# Reshaping a minibinder against a peptide alpha-N-acetyltransferase

The starting design is an 85-residue minibinder that lays its first strand alongside a strand of its target, the peptide alpha-N-acetyltransferase of Algoriphagus yeomjeoni (possibly just one domain of it). Every structure and every change in binding described here is calculated, and none has been measured.

Target sequence: MAGMVTCSVEHEVGKIGLIAVAEKYQGQGWGKKLVKAAEYKCYQAGAKEMLIPTQETNLPACKLYQSLGYTSAQRGHVYHWWKS

Starting binder: ESKSFMFFIFPEKNEKGKKFIILFMVDLKKNKFSGLVLLDKGNGTWKILDFPSKEKSSSEKLSEKEIEKIAEETAEEYKKKIKNL

The two are predicted to dock like this:
Amino acid sequence: MAGMVTCSVEHEVGKIGLIAVAEKYQGQGWGKKLVKAAEYKCYQAGAKEMLIPTQETNLPACKLYQSLGYTSAQRGHVYHWWKS
Amino acid sequence: ESKSFMFFIFPEKNEKGKKFIILFMVDLKKNKFSGLVLLDKGNGTWKILDFPSKEKSSSEKLSEKEIEKIAEETAEEYKKKIKNL
């Protein structure tokens, strides 16, 4: 297993809950593939926008979401990454 | 009306050296398990292989660990099917 992602759709908002990539697979684009799979399924299931809550200290994830066209809004120590 | 999903991704290489991705999806509200196998064509594109989806109905709530185990077992089944492709 290289990684996993969880997501949900509620009120036309797709939300990524957990994303994890095994250490030996990190830096190889697996995180991007997982986010894209979640996005596709959430949009197919009725989402019109995506939300990823992320701890501010999780710099690799923040860099990933920025590279995928997300923009952030910070609430305390949690970044809310949004994409339409 | 919330909907919830999990994905697991398994990179595989068969005995002929061909690279595959096994993408395993779980619909958590329906307890349905689906698999997709992609062949790496070596040019940045992937070919979708037509394998039967696996449906598994359960009235029991499965833990994340139990779901992960099912995903790994299913990935091993698909690995056997791609062994000589």

Binder residues Lys3, Phe5, Phe7 and Ile9 form a ladder of backbone hydrogen bonds to target Val9, Cys7, Val5, Gly3 and Ala2. On one face of this strand, the side chains of Phe5, Phe7, Ile9 and Pro11 reach the target's helices, including Trp30, Leu34, Ala37, Lys41 and Ala45. On the other, binder Met6, Phe8 and Phe10 cover target Thr6, Met4 and Met1.

Each trial makes its replacements in the incumbent, the best design so far, and is judged against it.

## Trial 1: p.Met6Val, p.Phe10Asp, p.Met25Phe

Can you tell how binding shifts, if at all, with p.Met6Val, p.Phe10Asp and p.Met25Phe? The prediction shifts sharply downward, and the binder finds no reliable placement. In the incumbent, first-strand Met6 and Phe10 touch target Thr6 and Met1, while second-strand Met25 touches target Lys41. Aspartate seems a poor partner for a greasy methionine, but without a trustworthy structure the cause stays open.

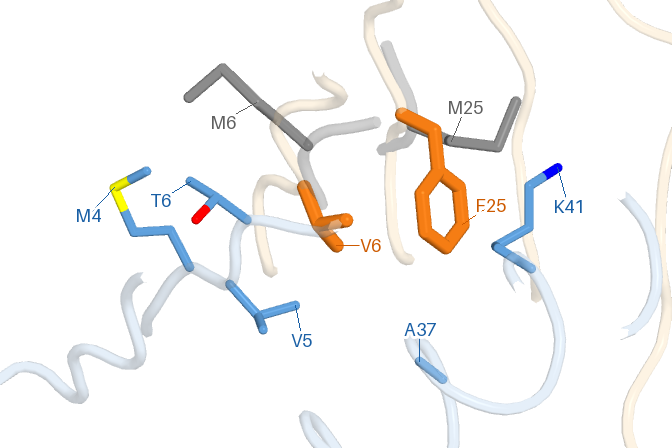
Binder p.Met6Val and p.Met25Phe near target Thr6 and Lys41, with old side chains in gray, new ones in orange and target residues in blue. Dashes in these pictures mark polar contacts in a single prediction; the text follows the consensus of the predictions, so the two can differ.

## Trial 2: p.Ser4Glu, p.Phe5Tyr, p.Glu64Asp

What verdict describes the predicted effect of p.Ser4Glu, p.Phe5Tyr and p.Glu64Asp on binding? Improvement, and this design becomes the incumbent. Tyr5 keeps phenylalanine's backbone bond to target Cys7 and its fit against Cys7, Lys41 and Ala45. Binder position 4 still only grazes the target, and position 64, in the binder's helix, stays clear. A hydroxyl may suit the surroundings of a lysine, but the contacts do not explain the gain.

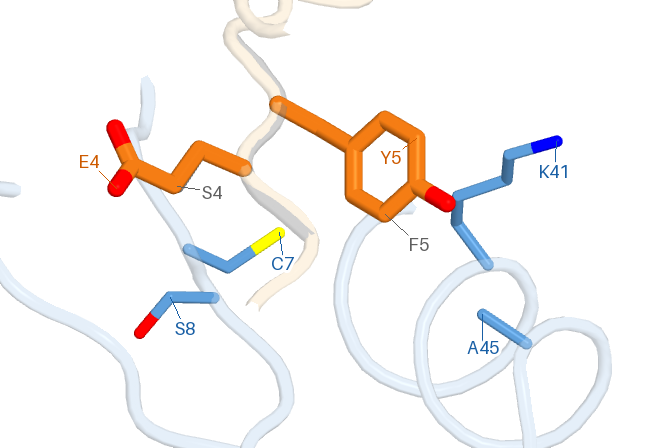
Binder p.Phe5Tyr and p.Ser4Glu beside target Cys7, Ser8, Lys41 and Ala45.

## Trial 3: p.Lys3Leu, p.Phe7Tyr, p.Ile9Gly

What happens if we go with p.Lys3Leu, p.Phe7Tyr and p.Ile9Gly? Predicted binding gets much weaker, with no dependable bound arrangement. All three positions belong to the ladder. Glycine removes the side chain that meets target Trp30, Lys33 and Leu34, and tends to loosen strands. Tyrosine adds a hydroxyl near nonpolar target Val5 and Ala37, and leucine lacks the amine with which Lys3 can bond to target Ala45's backbone. Any of these could contribute.

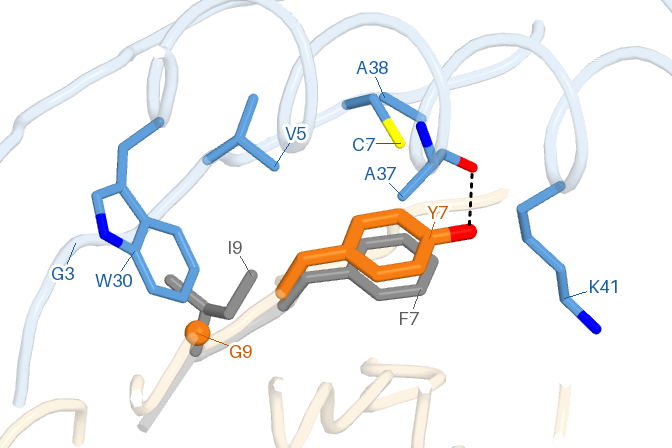
Binder p.Phe7Tyr and p.Ile9Gly near target Val5, Trp30, Ala37 and Lys41.

## Trial 4: p.Tyr5Phe, p.Phe10Leu, p.Ile21Val

Which way does binding shift with p.Tyr5Phe, p.Phe10Leu and p.Ile21Val? Far downward, by the calculation. Phe5 retains tyrosine's contacts, but Leu10 merely brushes target Met1. On the second strand, the shorter Val21 keeps target Trp30 and loses Lys33. Trimming two nonpolar side chains plausibly leaves this end of the interface underfilled.

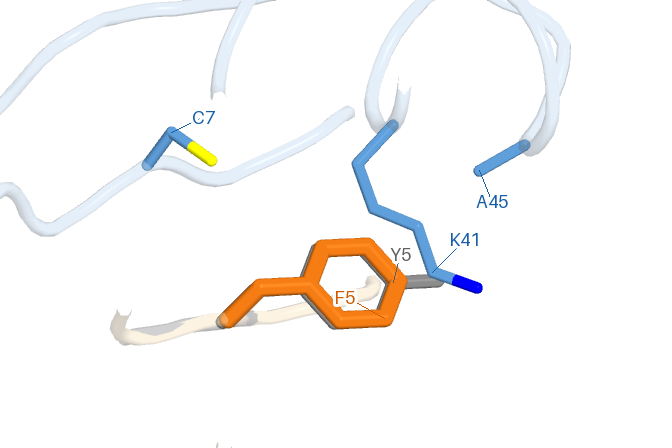
Binder p.Tyr5Phe beside target Cys7, Lys41 and Ala45.

## Trial 5: p.Glu4Asp, p.Tyr5Ile, p.Phe8Tyr

What is expected of binding with p.Glu4Asp, p.Tyr5Ile and p.Phe8Tyr? Decline, and a large one. Asp4 gains a backbone bond to target Cys7 and contact with Ser8, while Tyr8 still covers target Met1 and Met4. However, Ile5 falls short of target Ala45, and binder Lys3 loses its bonds to target Val9 and Ala45, touching Thr6 instead. The beginning of the strand seems to slip out of place.

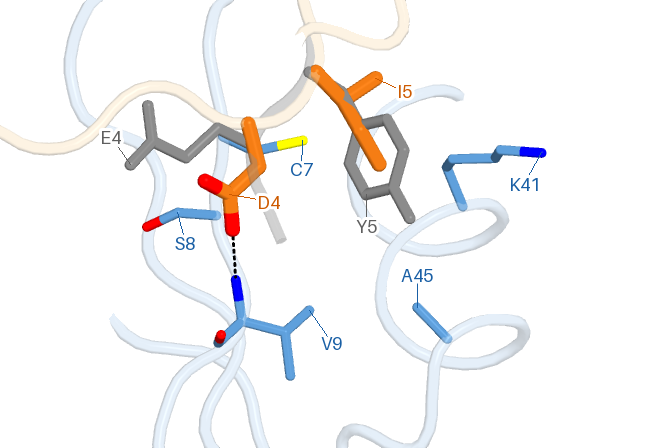
Binder p.Tyr5Ile and p.Glu4Asp near target Cys7, Ser8, Val9 and Ala45.

## Trial 6: p.Tyr5Phe, p.Leu23Ile

What becomes of binding with p.Tyr5Phe and p.Leu23Ile? It is predicted to weaken. Position 5 again keeps its contacts. Second-strand Leu23 grazes target Ala37, whereas Ile23 does not, and binder Ile9 loses its close fit with target Ala2, Gly3 and Lys33. Moving the side chain's branch may disturb neighboring residues, though the missing hydroxyl could also matter.

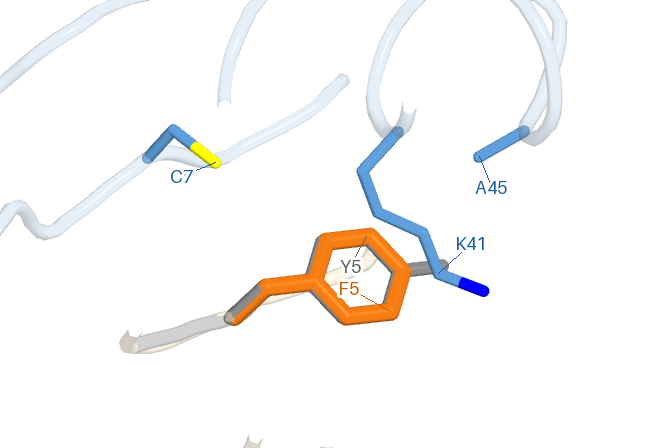
Binder p.Tyr5Phe with target Cys7, Lys41 and Ala45.

## Trial 7: p.Ile9Tyr, p.Pro11Glu, p.Glu68Arg

Could you say how binding shifts with p.Ile9Tyr, p.Pro11Glu and p.Glu68Arg? Modelled binding shifts steeply downward. Tyr9 keeps the backbone bonds but nestles against only target Trp30 and Leu34. Glu11 loses target Ala2 and brings a charge beside Tyr25 and Trp30, while helical Arg68 gives up a faint contact with target Met1. Binder Phe7 and Ile21 also lose target Ala37 and Lys33, respectively, suggesting that the new side chains fit this aromatic corner poorly.

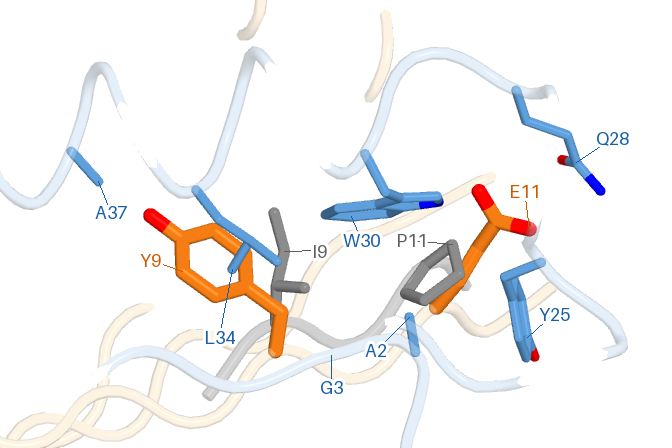
Binder p.Ile9Tyr and p.Pro11Glu near target Ala2, Tyr25, Trp30 and Leu34.

## Trial 8: p.Glu1Gln, p.Phe7Gln, p.Ile9Val

Which verdict fits the computed effect of p.Glu1Gln, p.Phe7Gln and p.Ile9Val? Decline, by a wide margin. Binder position 1 still just skims target Val9. Gln7 gains a hydrogen bond to target Ala37's backbone but stops resting against Val5 and Lys41. Val9 of the binder retains only target Trp30 and Leu34 as side-chain neighbors. One polar bond apparently cannot repay so much lost nonpolar contact.

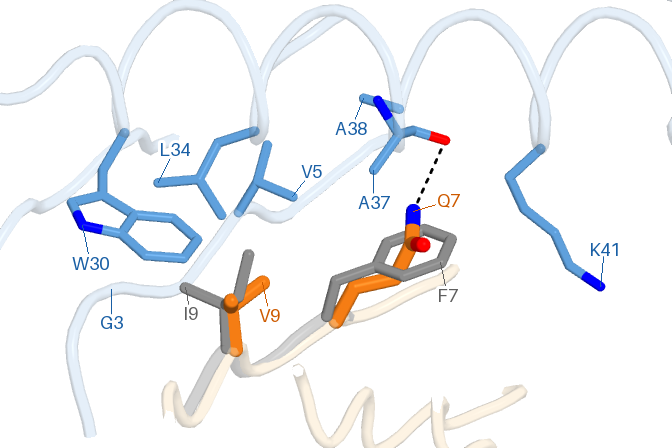
Binder p.Phe7Gln and p.Ile9Val near target Val5, Trp30, Leu34 and Ala37.

## Trial 9: p.Phe10Ile, p.Met25His

What happens to binding under p.Phe10Ile and p.Met25His? It is expected to get far weaker. Ile10 still meets target Met1, and the more polar His25 still meets target Lys41. The visible loss is at binder Ile9, which eases away from target Ala2, Gly3 and Lys33. An indirect disturbance is plausible, but neither replacement can be singled out.

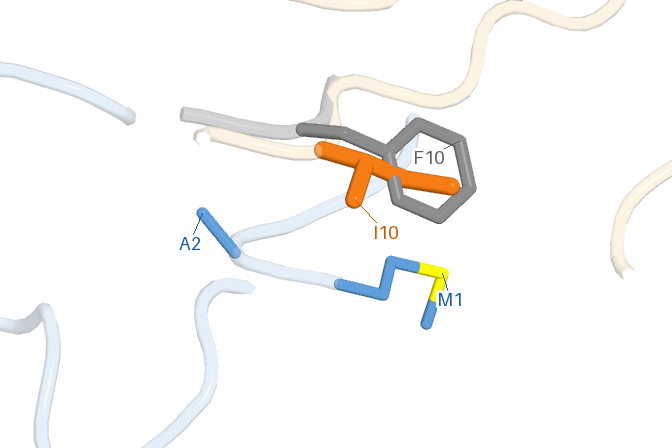
Binder p.Phe10Ile beside target Met1 and Ala2.

## Trial 10: p.Phe7Leu, p.Ile9Leu

How does binding shift, if at all, with p.Phe7Leu and p.Ile9Leu? The prediction shifts upward, giving a new incumbent. Leu7 keeps target Val5, Ala37 and Lys41 and adds Ala38. Leu9 holds target Trp30, Lys33 and Leu34, with less contact at Ala2 and Gly3, and the backbone bonds survive.

Binder Met25 leaves target Lys41, but binder Leu36 now meets target Tyr40, and binder Gly44 and Trp46 engage target Lys36. The leucine pair may let the sheet settle closer to the target helix.

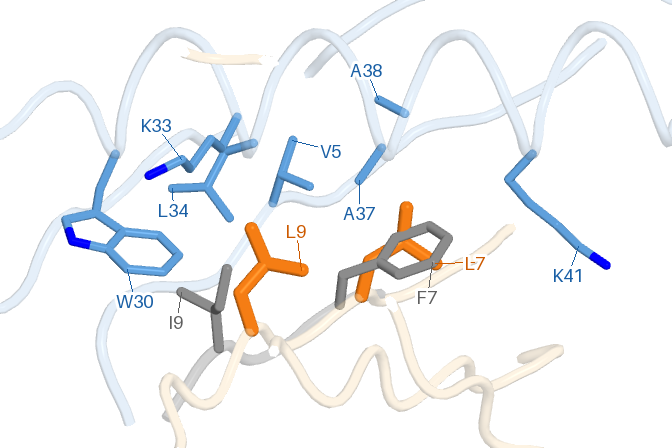
Binder p.Ile9Leu and p.Phe7Leu against target Val5, Trp30, Leu34, Ala37 and Ala38.

## Trial 11: p.Glu4Asn, p.Tyr5Phe, p.Leu7Phe

What word sums up predicted binding with p.Glu4Asn, p.Tyr5Phe and p.Leu7Phe? Decline, a steep one. Positions 4 and 5 keep their contacts, but Phe7 loses target Ala38. Binder Met25 returns to target Lys41, while binder Leu36 and Gly44 release target Tyr40 and Lys36. This reversal suggests that a ring at position 7 props the sheet away from the helix.

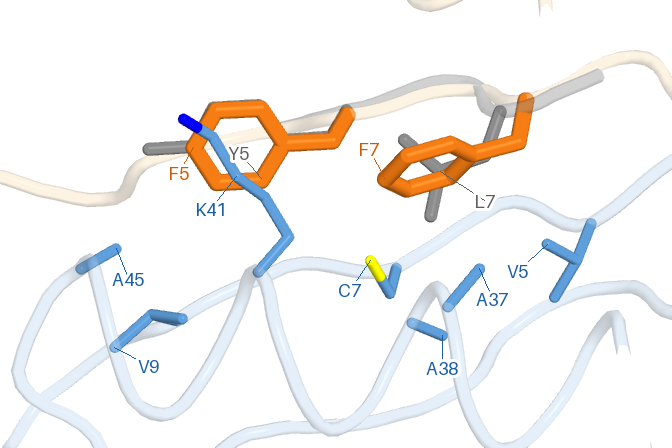
Binder p.Leu7Phe and p.Tyr5Phe near target Val5, Cys7, Ala38 and Lys41.

## Trial 12: p.Leu9Met, p.Phe10Trp, p.Ile21Val

What if we go with p.Leu9Met, p.Phe10Trp and p.Ile21Val? Computed binding gets weaker. Met9 and Trp10 keep their predecessors' partners, but Val21 again misses target Lys33. Binder Met6, Leu7 and Leu36 lose target Met4, Ala38 and Tyr40, respectively. Staying nonpolar seems insufficient when the shapes change.

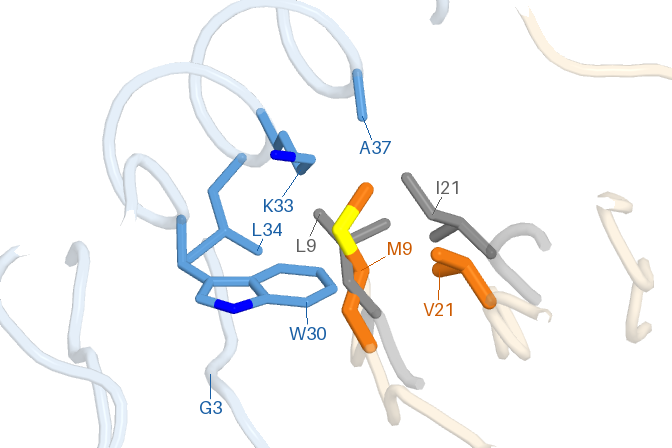
Binder p.Leu9Met and p.Ile21Val near target Trp30, Lys33 and Leu34.

## Trial 13: p.Leu9Arg, p.Trp46Lys

Would you expect a shift in binding with p.Leu9Arg and p.Trp46Lys? It shifts downward in the model. Arg9 keeps its backbone bonds and target Trp30 but loses Lys33 and Leu34. On the fourth strand, Trp46 spans target Lys33, Lys36 and Ala37, whereas Lys46 makes no lasting contact. Both replacements bring positive charge toward target lysines, which probably compounds the loss of nonpolar surface.

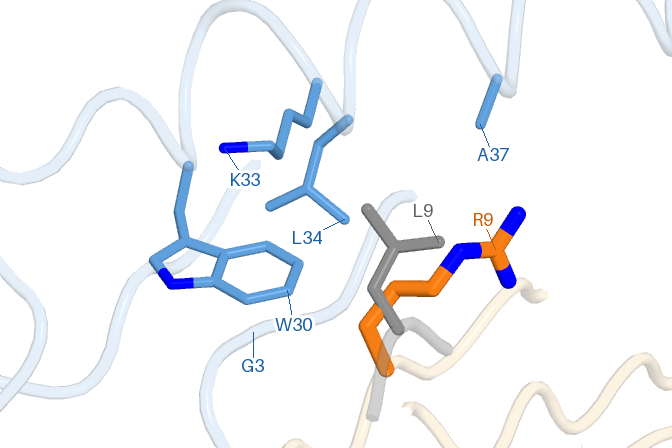
Binder p.Leu9Arg near target Trp30, Lys33 and Leu34.

## Trial 14: p.Glu1Ser, p.Gly35Pro, p.Asp64Phe

What do p.Glu1Ser, p.Gly35Pro and p.Asp64Phe mean for predicted binding? Improvement, so all three enter the incumbent. Ser1 drops a glancing contact with target Val9, and third-strand position 35 remains off the interface. Phe64 reaches from the binder's helix to target Met4, which aspartate does not engage. A ring against methionine is an attractive explanation, although proline could also help by stiffening the binder.

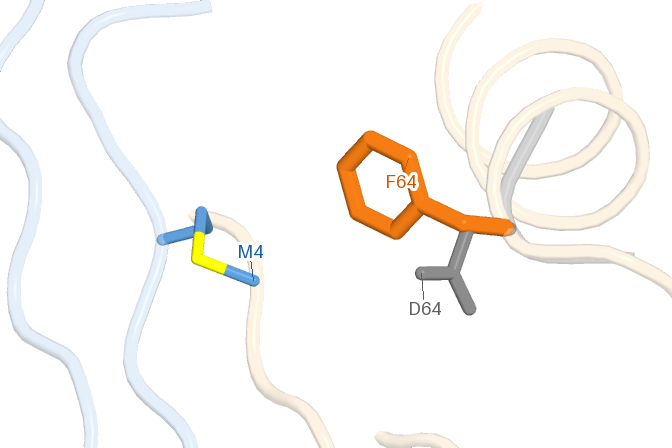
Binder p.Asp64Phe beside target Met4.

## Trial 15: p.Tyr5Arg, p.Phe8Leu, p.Phe64Tyr

Where does binding go with p.Tyr5Arg, p.Phe8Leu and p.Phe64Tyr? It is predicted to get much weaker. Arg5 retains only its backbone bond to target Cys7, perhaps repelled by target Lys41. Leu8 still covers target Met1 and Met4, but Tyr64 trades Met4 for target Leu18. Binder Lys3 loses both hydrogen bonds and Leu9 leaves target Trp30, so both ends of the strand appear loosened.

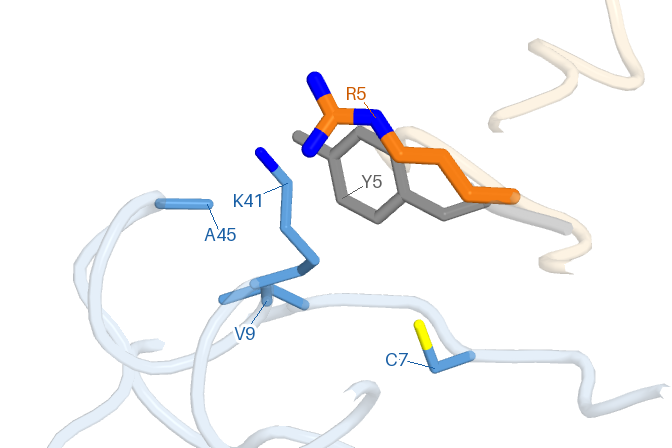
Binder p.Tyr5Arg near target Cys7, Val9, Lys41 and Ala45.

## Trial 16: p.Ser2Leu, p.Leu39Ile

Can you say whether binding shifts with p.Ser2Leu and p.Leu39Ile? The prediction hardly shifts, and the incumbent stays. Leu2, in the opening loop, touches target Glu10 as serine does, and third-strand position 39 has no stable target partner either way. Binder Trp46 gains a hydrogen bond to target Lys33's backbone without evident benefit. These peripheral positions seem to tolerate the swaps.

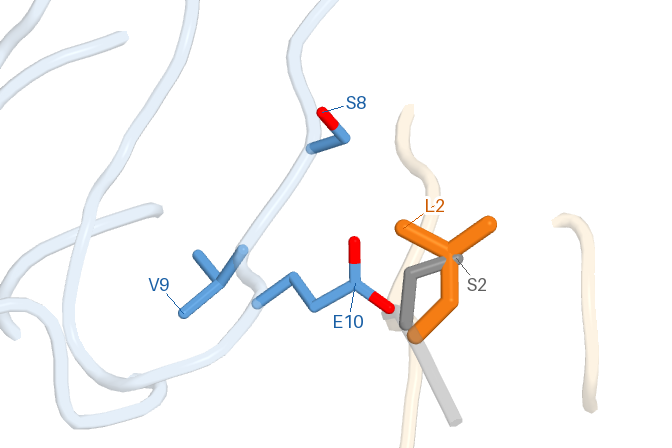
Binder p.Ser2Leu beside target Ser8, Val9 and Glu10.

## Trial 17: p.Leu7Tyr, p.Phe8Ile

What verdict captures modelled binding with p.Leu7Tyr and p.Phe8Ile? Decline, and a pronounced one. Tyr7 loses target Ala38, and Ile8 keeps target Met1 but loses Met4. Binder Leu9 and Ile21 part from target Lys33, and binder Leu36 from target Tyr40. Again, a ring at position 7 may be too bulky, this time alongside thinner coverage of the opposite face.

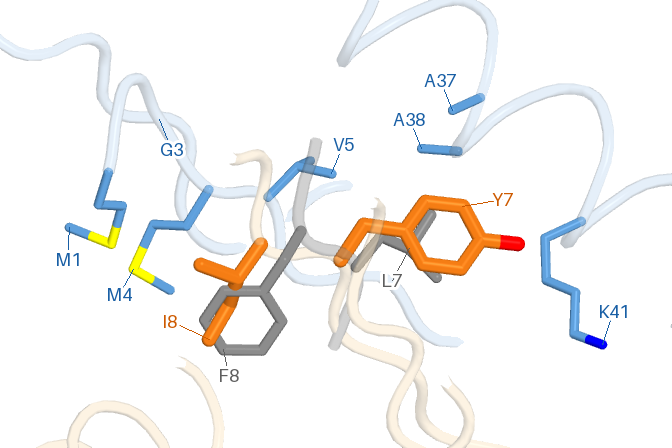
Binder p.Leu7Tyr and p.Phe8Ile near target Met1, Met4, Val5 and Ala38.

## Trial 18: p.Phe8Tyr, p.Phe10Leu

What happens to binding if we choose p.Phe8Tyr and p.Phe10Leu? It is computed to weaken. Tyr8 still lies against target Met1 and Met4, Leu10 still meets Met1, and binder Glu68 gains contact with Met1 too. The contacts leave this drop unexplained, though plain phenylalanine rings may simply match the methionines better.

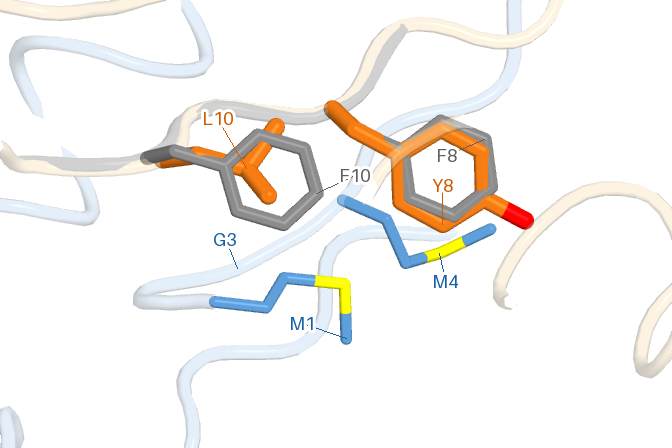
Binder p.Phe8Tyr and p.Phe10Leu near target Met1, Gly3 and Met4.

## What this target wants from a binder

The best design comes from trial 14, with a confidently modelled interface and far better predicted binding than the start. It carries p.Glu1Ser, p.Ser4Glu, p.Phe5Tyr, p.Phe7Leu, p.Ile9Leu, p.Gly35Pro and p.Glu64Phe.

Final binder: SSKEYMLFLFPEKNEKGKKFIILFMVDLKKNKFSPLVLLDKGNGTWKILDFPSKEKSSSEKLSFKEIEKIAEETAEEYKKKIKNL

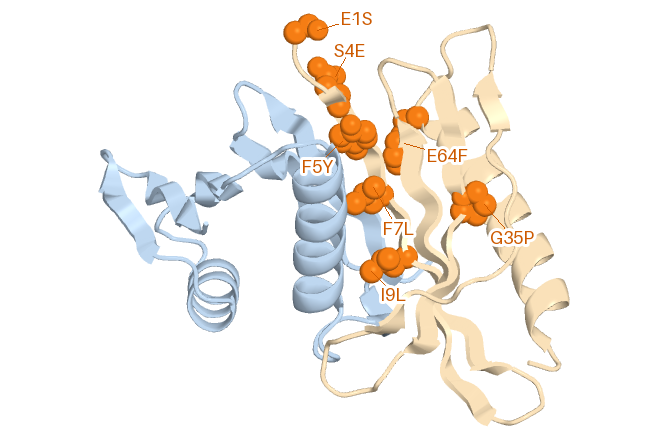
The whole final complex, with the target in pale blue, the binder in pale orange and side chains that differ from the start as orange spheres.

The predictions favor an intact backbone ladder from binder positions 3, 5, 7 and 9. Facing the target's helices, they favor tyrosine at 5 against target Lys41 and Ala45, leucine at 7 against target Val5, Ala37 and Ala38, and leucine at 9 against target Trp30 and Leu34. Binder Pro11, Ile21 and Trp46 extend this nonpolar surface, binder Leu36 and Ile48 meet target Tyr40, and binder Asp40 forms a salt bridge with target Lys33. On the other face, they favor phenylalanines at binder positions 8, 10 and 64, covering target Met1 and Met4.

Because replacements always come in groups, individual preferences remain inferences. With that caution, the predictions argue against rings or polar side chains at binder position 7, very small or bulky residues at 9, and shortening at 21. They also disfavor giving up the phenylalanines over the target's methionines, or placing positive charge at binder positions 5, 9 and 46, close to the target's lysines.